# Designing a minibinder for a bacterial decarboxylase domain

The target is an Orn/Lys/Arg decarboxylase C-terminal domain-containing protein from bacteria.

Target sequence: MGDLRTAFFLAYDDSQCEYLTAQETTEAIAGGRDVVSATFVTPYPPGFPVLVPGQVISRDVLAYMQALDTREIHGYRPDTGYRVFTEAALAEQMTDR

Starting binder: GLEEKLEEFKEMLEELENLDFDENEEKVAKIYMVAIDFRDELREAEDEEDDDEDDEDEEIREELKEVVGDILFNIARYVIRKNKNITLFRQ

The two are predicted to dock like this:
Amino acid sequence: MGDLRTAFFLAYDDSQCEYLTAQETTEAIAGGRDVVSATFVTPYPPGFPVLVPGQVISRDVLAYMQALDTREIHGYRPDTGYRVFTEAALAEQMTDR
Amino acid sequence: GLEEKLEEFKEMLEELENLDFDENEEKVAKIYMVAIDFRDELREAEDEEDDDEDDEDEEIREELKEVVGDILFNIARYVIRKNKNITLFRQ
Repeated sequence: MGDLRTAFFLAYDDSQCEYLTAQETTEAIAGGRDVVSATFVTPYPPGFPVLVPGQVISRDVLAYMQALDTREIHGYRPDTGYRVFTEAALAEQMTDR
Repeated sequence: GLEEKLEEFKEMLEELENLDFDENEEKVAKIYMVAIDFRDELREAEDEEDDDEDDEDEEIREELKEVVGDILFNIARYVIRKNKNITLFRQ
């Protein structure tokens, strides 16, 4: 497994990333997928990230995002969803095959 | 110019490395917001053909990317540690 800096580099590569809506993310987690954020997600207020590149999106984070009153969120839009690493990208980082 | 920006971000990185994040969350949030916005500016500037500059400006721009990246990395490590978040990448 690479270090957290590797997640930062992978996040720049659009071919290693995809977008999942909040509902798609919920369904993927329920299906057993580790959904890993490929970007910083920052609601304002408070202007501090709740997700960073390399962080697994937990059900607690999804619940927090759903409860937010604000629409000012850096790195997240409801119509496109969360930028996450593809399963293939993560598999390559765990095993180089 | 770019040299003034580099000095600004180097000062922010040095400040960040000497802060207790738990005691200074508002300041860390301000640094984060400035750094993430400027990262986006650097990405936009990279895509323009008219940004072919002399060797000194290109070197400064690359150093800016490194400093801004280090700021964001330090904040990301804190976010993962503070909330006991799970990562598939070693910190």

All structures and binding outcomes here are computational predictions, and none has been measured.

Trial 1. With D40P+R43K+R90K, predicted affinity is lower. In the binder's second helix, Asp40 had hydrogen-bonded to target His74 and Arg43 to target Tyr12, and neither replacement keeps a steady contact. In the binder's tail, Lys90 loses the backbone hydrogen bonds Arg90 made with target Gly2 and Leu4. Proline also tends to disrupt helices, but the effects cannot be separated.

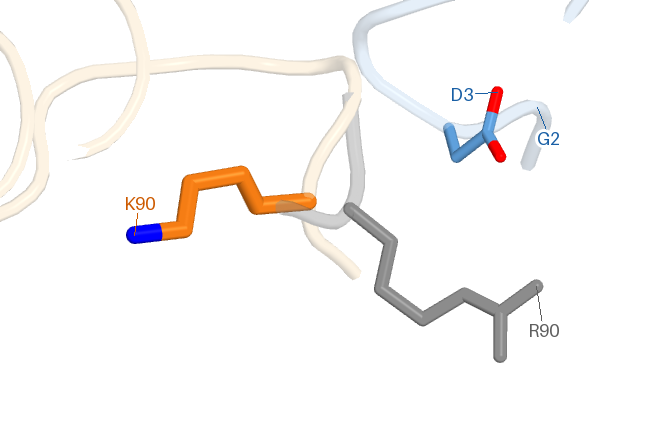
R90K near target Gly2 and Asp3, with the old side chain gray, the new one orange and target residues blue. Here and below, any dashes link polar atoms that lie close in one sampled model; a bond that most other predictions lack is treated as absent in the text.

Trial 2. G69A+I80Y, both in the binder's third helix, is predicted to weaken binding. Ala69 remains at the fringe of the interface. Ile80 had rested against target Leu4 and Val52, whereas Tyr80 lies against target Met1 instead, suggesting that the ring fits that hydrophobic patch poorly.

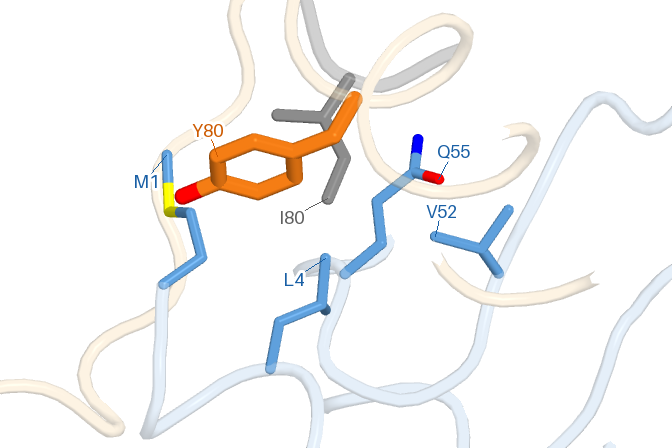
I80Y with target Met1, Leu4, Val52 and Gln55.

Trial 3. The modelled interface deteriorates with I36L+L88V+R90I. Leu36 keeps target Phe40 but not His74. In the tail, the shorter Val88 gives up target Met1, Val36 and Val56, and Ile90 lacks the backbone bonds to target Gly2 and Leu4. A loosened tail is a plausible cause.

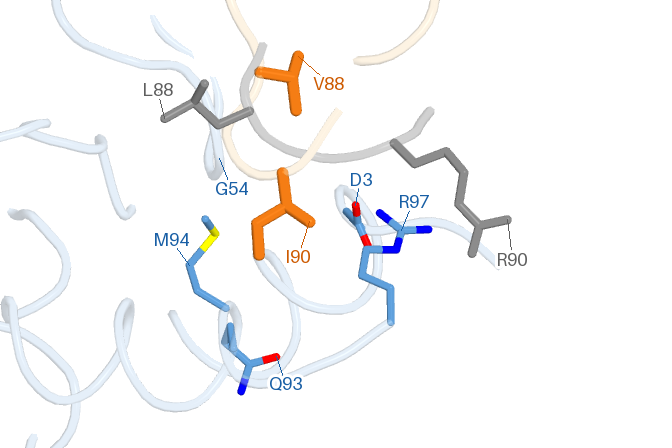
R90I and L88V with target Asp3, Gly54 and Met94, the old binder overlaid on the new pose.

Trial 4. E46V leaves predicted affinity about the same. Neither glutamate nor valine makes lasting contact with the target from this spot on the second helix, which probably explains the indifference. The starting design remains the incumbent.

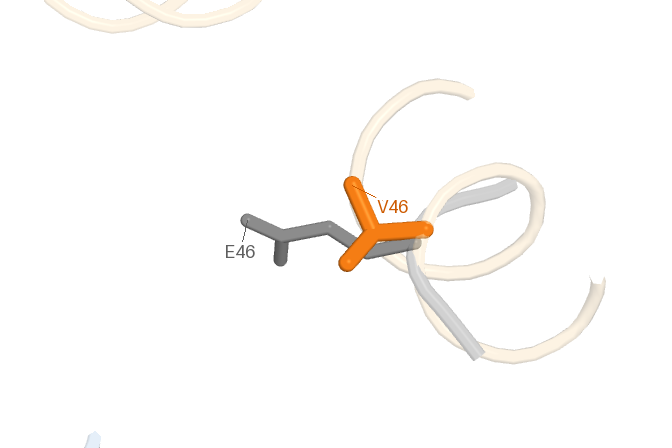
E46V, with no target residue near enough to draw.

Trial 5. A29S+R39N+F73L is predicted to strengthen binding and becomes the incumbent. Where Ala29 only grazed the target, the Ser29 hydroxyl bonds to the backbone of target Gly47, and the residue sits against Phe48. Asn39 replaces a loosely engaged arginine, touching target Phe8 and hydrogen-bonding to Tyr12. Leu73 covers target Leu4, Arg5 and Phe8, as phenylalanine did. Short polar groups seem well placed here, though no single change can claim the gain.

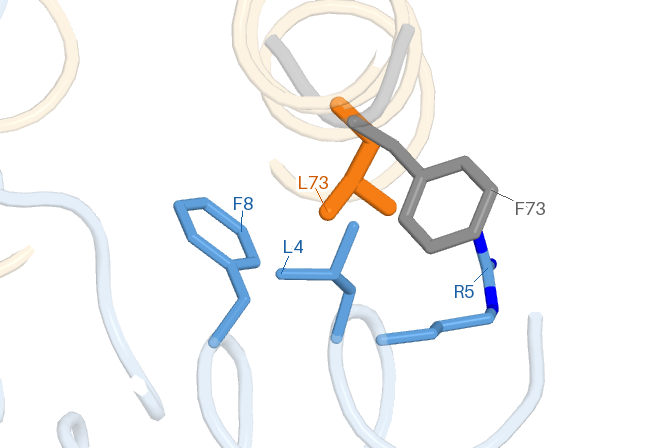
F73L with target Leu4, Arg5 and Phe8.

Trial 6. T87P ranks lower. In the incumbent's tail, Thr87 lies against target Val56 and pairs with it backbone to backbone, while Pro87 holds no steady contact. Proline restricts the backbone and has no amide hydrogen to donate, and losing this pairing likely contributes to the drop.

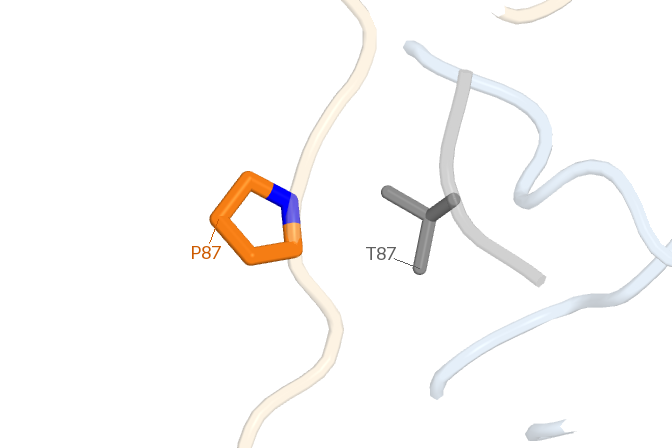
T87P, with the old binder overlaid on the new pose and no target residue near enough to draw.

Trial 7. E46V+R77Y+F89Y makes little difference to predicted binding, so the incumbent stays. Val46 loses the contact that Glu46 now has with target Tyr12, while Tyr77 reaches target Met1 and Leu4, improving on arginine's glancing touch. Tyr89 keeps phenylalanine's place among target Asp34, Val36, Leu90 and Met94 and adds Val56. Gains and losses may cancel.

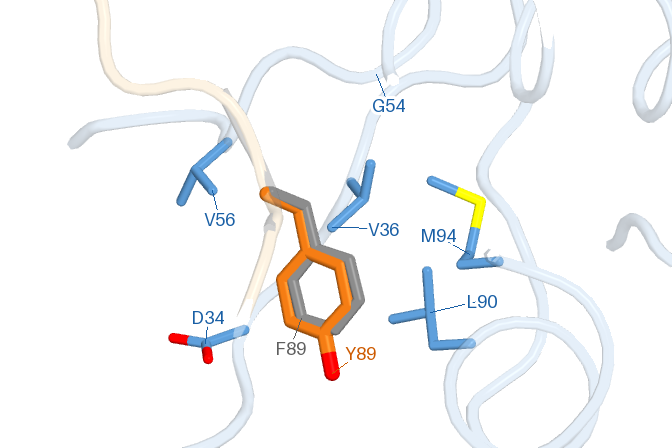
F89Y with target Asp34, Val36, Gly54, Val56, Leu90 and Met94.

Trial 8. With I36L alone, the modelled interface improves, giving a new incumbent. Ile36 touched only target Phe40, whereas Leu36 also reaches His74, and nearby binder Tyr32 picks up target Gly47. Leucine branches farther from the backbone, which may suit both the helix and these aromatic neighbors. The same change appeared in trial 3, a reminder that a losing combination can contain a useful part.

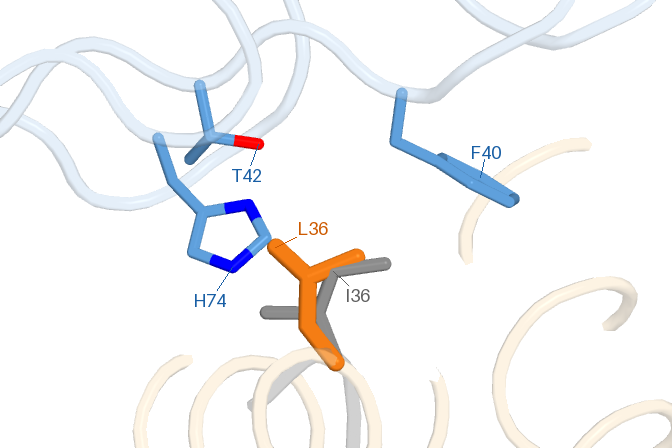
I36L with target Phe40, Thr42 and His74.

Trial 9. Y32N+G69W+R90D is computed to be unfavorable. Binder Tyr32 had spread across target Phe40, Thr42, Gly47, Phe48 and Pro49, hydrogen-bonding to Thr42, and the small Asn32 retains only Pro49. Trp69 gains target Phe8, Phe9 and Tyr12, and Asp90 makes backbone bonds to target Gly2 and Leu4. These additions apparently fail to make up for the missing tyrosine.

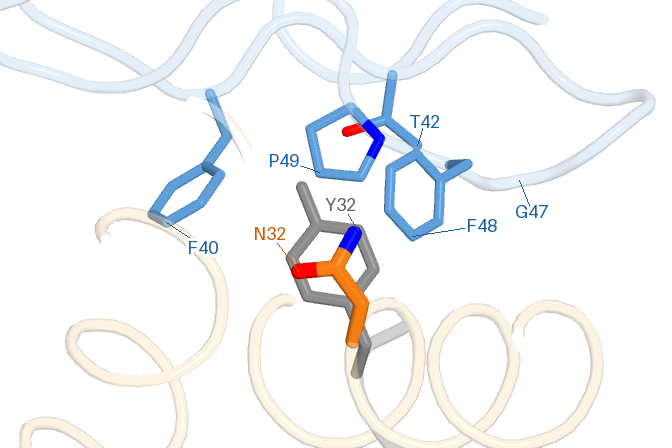
Y32N with target Phe40, Thr42, Gly47, Phe48 and Pro49.

Trial 10. Predicted affinity is much lower with L72I. Both isomers contact target Phe8 and Phe40, so the direct contacts do not explain the size of the drop. Farther along the third helix, binder Ile75 trades target Pro49 for Phe48, and Ala76 loses target Val52. Isoleucine's branch next to the backbone may shift how the helix sits.

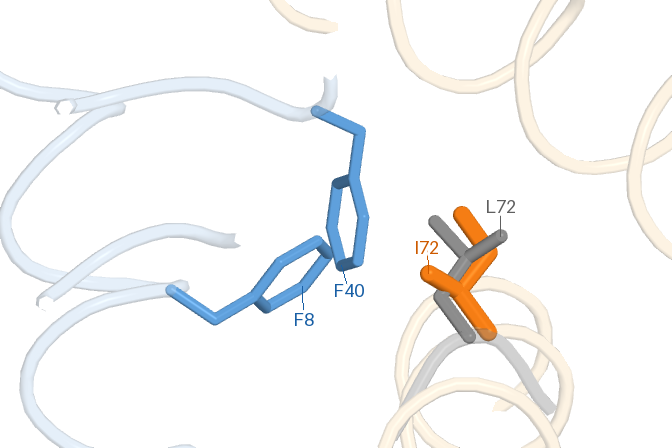
L72I with target Phe8 and Phe40.

Trial 11. L36I+K65R ranks below the incumbent. Ile36 still touches target Phe40 and His74, and Arg65 rests on target Tyr12 as lysine did. However, binder Tyr32 loses target Gly47 and Phe48. Together with trial 8, this suggests that leucine at 36 helps seat the tyrosine, although Arg65 may also contribute.

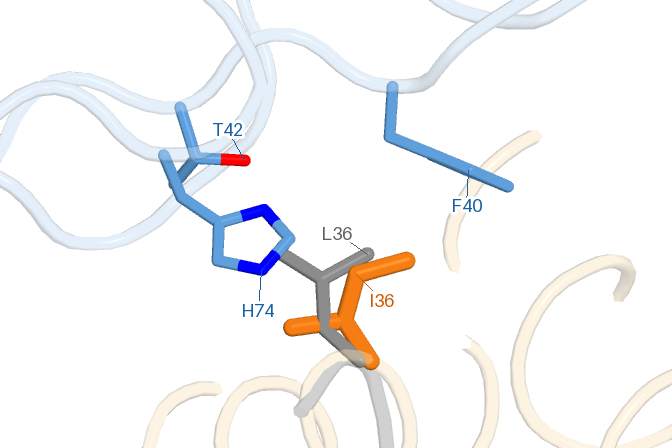
L36I with target Phe40, Thr42 and His74.

Trial 12. R90Q is predicted to weaken binding. This tail residue moves from target Gly2 to Asp3, and binder Ile80 shifts from target Leu4 to Val52 and Gln55. Removing a positive charge near the acidic Asp3 might matter, but Arg90 shows no salt bridge, and the cause remains unclear.

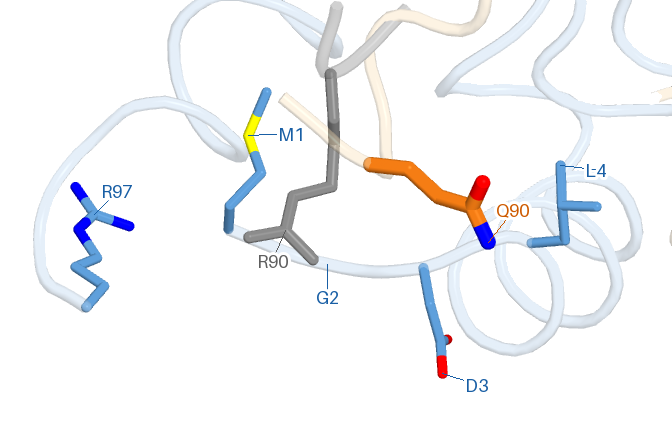
R90Q with target Met1, Gly2, Asp3, Leu4 and Arg97.

Trial 13. The modelled interface deteriorates with T87V. Valine resembles threonine in shape and, unlike proline, keeps its amide hydrogen, yet it too loses the pairing with target Val56 and merely brushes Gly54. Far away, binder Arg43 loses its salt bridge to target Asp14. Both replacements at 87 suggest that threonine, perhaps through its hydroxyl, helps set the tail's position.

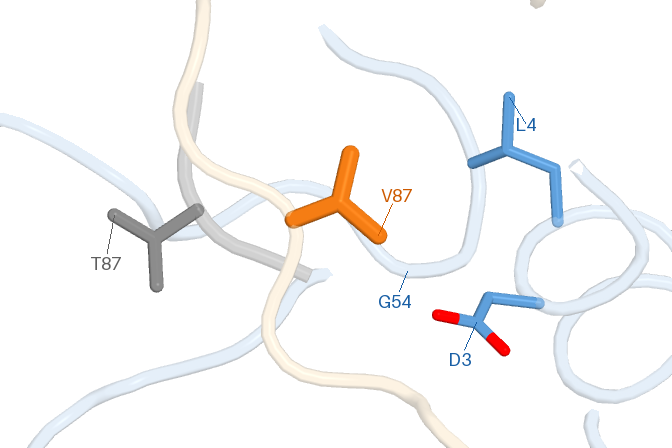
T87V with target Asp3, Leu4 and Gly54, the old binder overlaid on the new pose.

Trial 14. D40S+I75L+F89L is computed to be strongly unfavorable. Ser40 loses aspartate's hydrogen bond to target His74. Leu75 adds target Phe48, while binder Tyr32 and Tyr78 both lose it. Leu89 gives up target Met94 and the backbone bond to Gly54, bonding to Met1 instead. With several regions disturbed, no one change can be blamed.

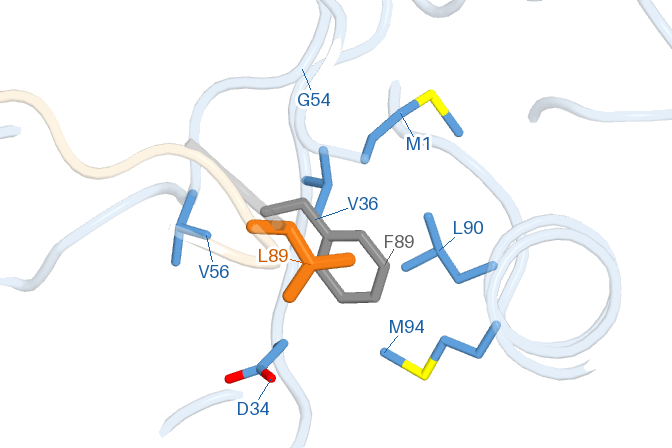
F89L with target Met1, Val36, Gly54, Val56, Leu90 and Met94.

Trial 15. L36S+A76Y ranks far lower, and the binder can no longer be placed on the target with confidence. In the incumbent, Leu36 covers target Phe40 and His74, and Ala76 fits against target Phe40 and Val52. Serine removes hydrophobic surface and tyrosine may be too bulky, but these are guesses without a reliable structure.

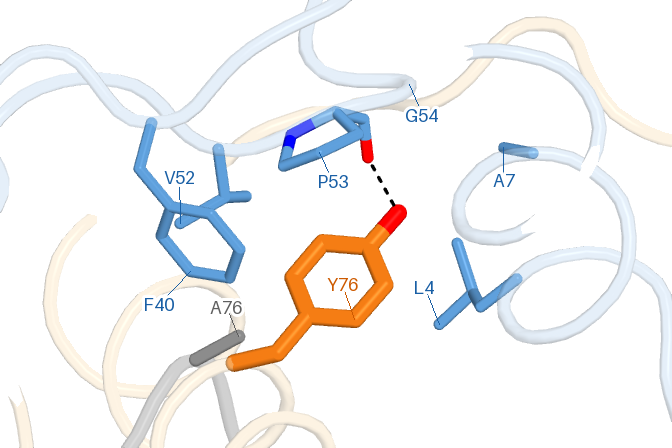
A76Y with target Leu4, Ala7, Phe40 and Val52.

Trial 16. Predicted affinity falls with E66P+F89L. Pro66 gives up glutamate's salt bridge to target Arg5 and may strain the third helix. Leu89 keeps the backbone bond to target Gly54 this time and touches Met1, but loses Asp34 and Met94. Both leucine variants lose Met94, hinting that a ring fills this site better.

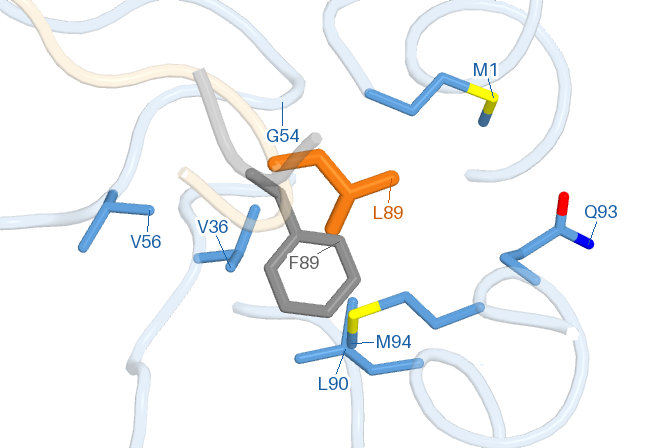
F89L with target Met1, Val36, Gly54, Leu90 and Met94.

Trial 17. E25P+N39L+F89Y is computed to be unfavorable. Pro25 largely withdraws from target Phe48, where Glu25 had rested. Leu39 touches target Phe8 and Tyr12 but cannot make asparagine's hydrogen bond to the latter. Tyr89 preserves its site and again adds target Val56, so the changes in the second helix are the likelier causes.

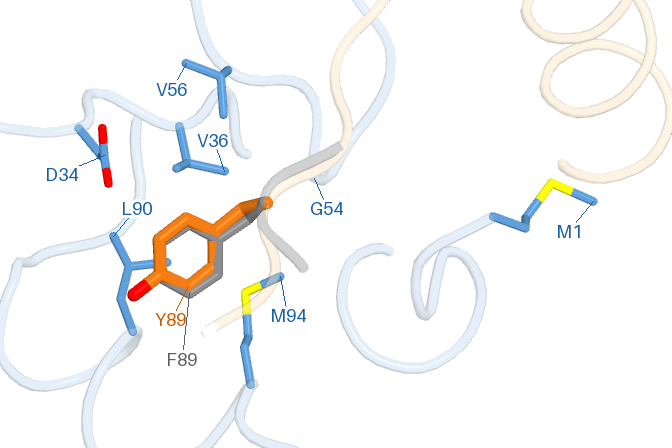
F89Y with target Asp34, Val36, Gly54, Val56, Leu90 and Met94.

Trial 18. With D47N+F89Y, predicted affinity is higher, and this design becomes the incumbent. Binder Asp47 had placed a negative charge beside target Asp14. The neutral Asn47 removes that repulsion and hydrogen-bonds to the backbone of target Tyr12 and Asp14, while Tyr89 once more adds target Val56. Since F89Y brought no net gain in earlier combinations, D47N is the likelier contributor, though neither is tested alone.

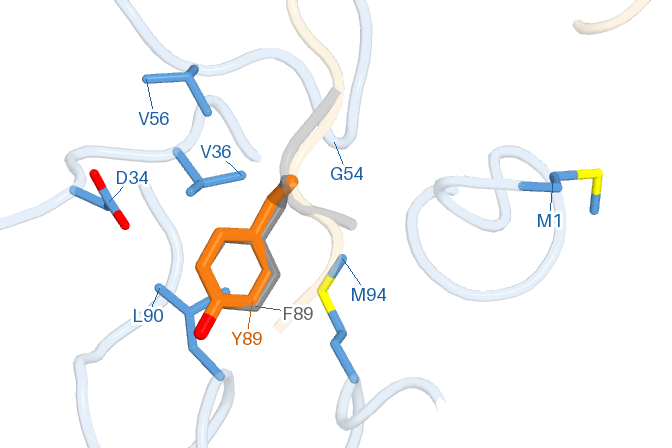
F89Y with target Asp34, Val36, Gly54, Val56, Leu90 and Met94.

Trial 19. V28A+S29N is predicted to weaken binding. Asn29 keeps serine's hydrogen bond to the backbone of target Gly47 and its contact with Phe48. Ala28, however, scarcely reaches the Phe48 ring that Val28 had leaned on. Lost hydrophobic cover is the simplest reading, though the larger residue at 29 could play a part.

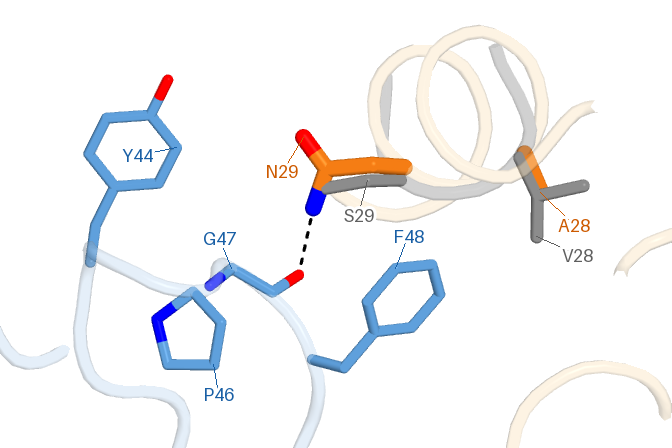
S29N and V28A with target Tyr44, Pro46, Gly47 and Phe48.

The best design overall comes from trial 18 and carries A29S+I36L+R39N+D47N+F73L+F89Y. It ranks far above the start, with a confidently predicted interface.

Final binder: GLEEKLEEFKEMLEELENLDFDENEEKVSKIYMVALDFNDELREAENEEDDDEDDEDEEIREELKEVVGDILLNIARYVIRKNKNITLYRQ

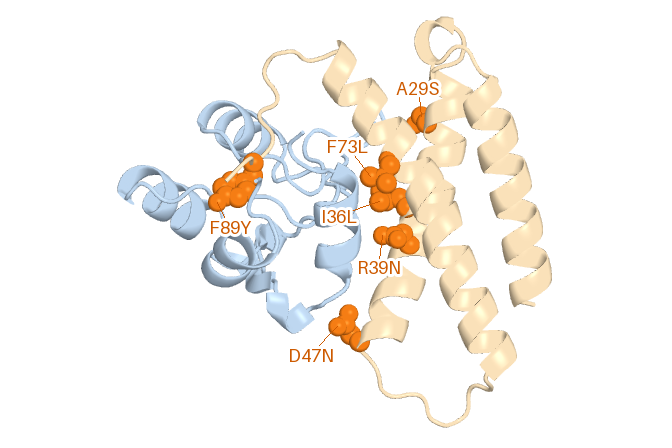
The final complex, with the target pale blue, the binder pale orange and side chains that differ from the start as orange spheres.

For this target, the predictions favor a closely fitted hydrophobic center. Binder Leu36, Leu72, Leu73 and a small Ala76 cover the surface formed by target Leu4, Phe8, Phe40 and Val52, with Ile80 also on Leu4. Shape matters, since leucine outranks isoleucine at both 36 and 72. Binder Tyr32 spans target Phe40, Thr42 and the Gly47 to Pro49 loop, with Val28 beside it on Phe48.

Around that center, the models favor matched polar partners: binder Ser29 for the backbone of target Gly47, Asn39 for Tyr12, Asp37 and Asp40 for His74, and Glu66 and Asp70 for Arg5. Near target Asp14, they favor a positive Arg43 and a neutral Asn47. The binder's tail does best with Thr87 paired to target Val56, an aromatic ring at 89 among target Val36, Leu90 and Met94, and arginine kept at 90.

The predictions argue against proline in the binding helices or at 87, smaller side chains at 28, 32 or 36, bulky rings at 76 or 80, and a negative charge at 47. Many of these preferences rest on combined changes, so they are less certain than those isolated at binder positions 36, 72, 87 and 90.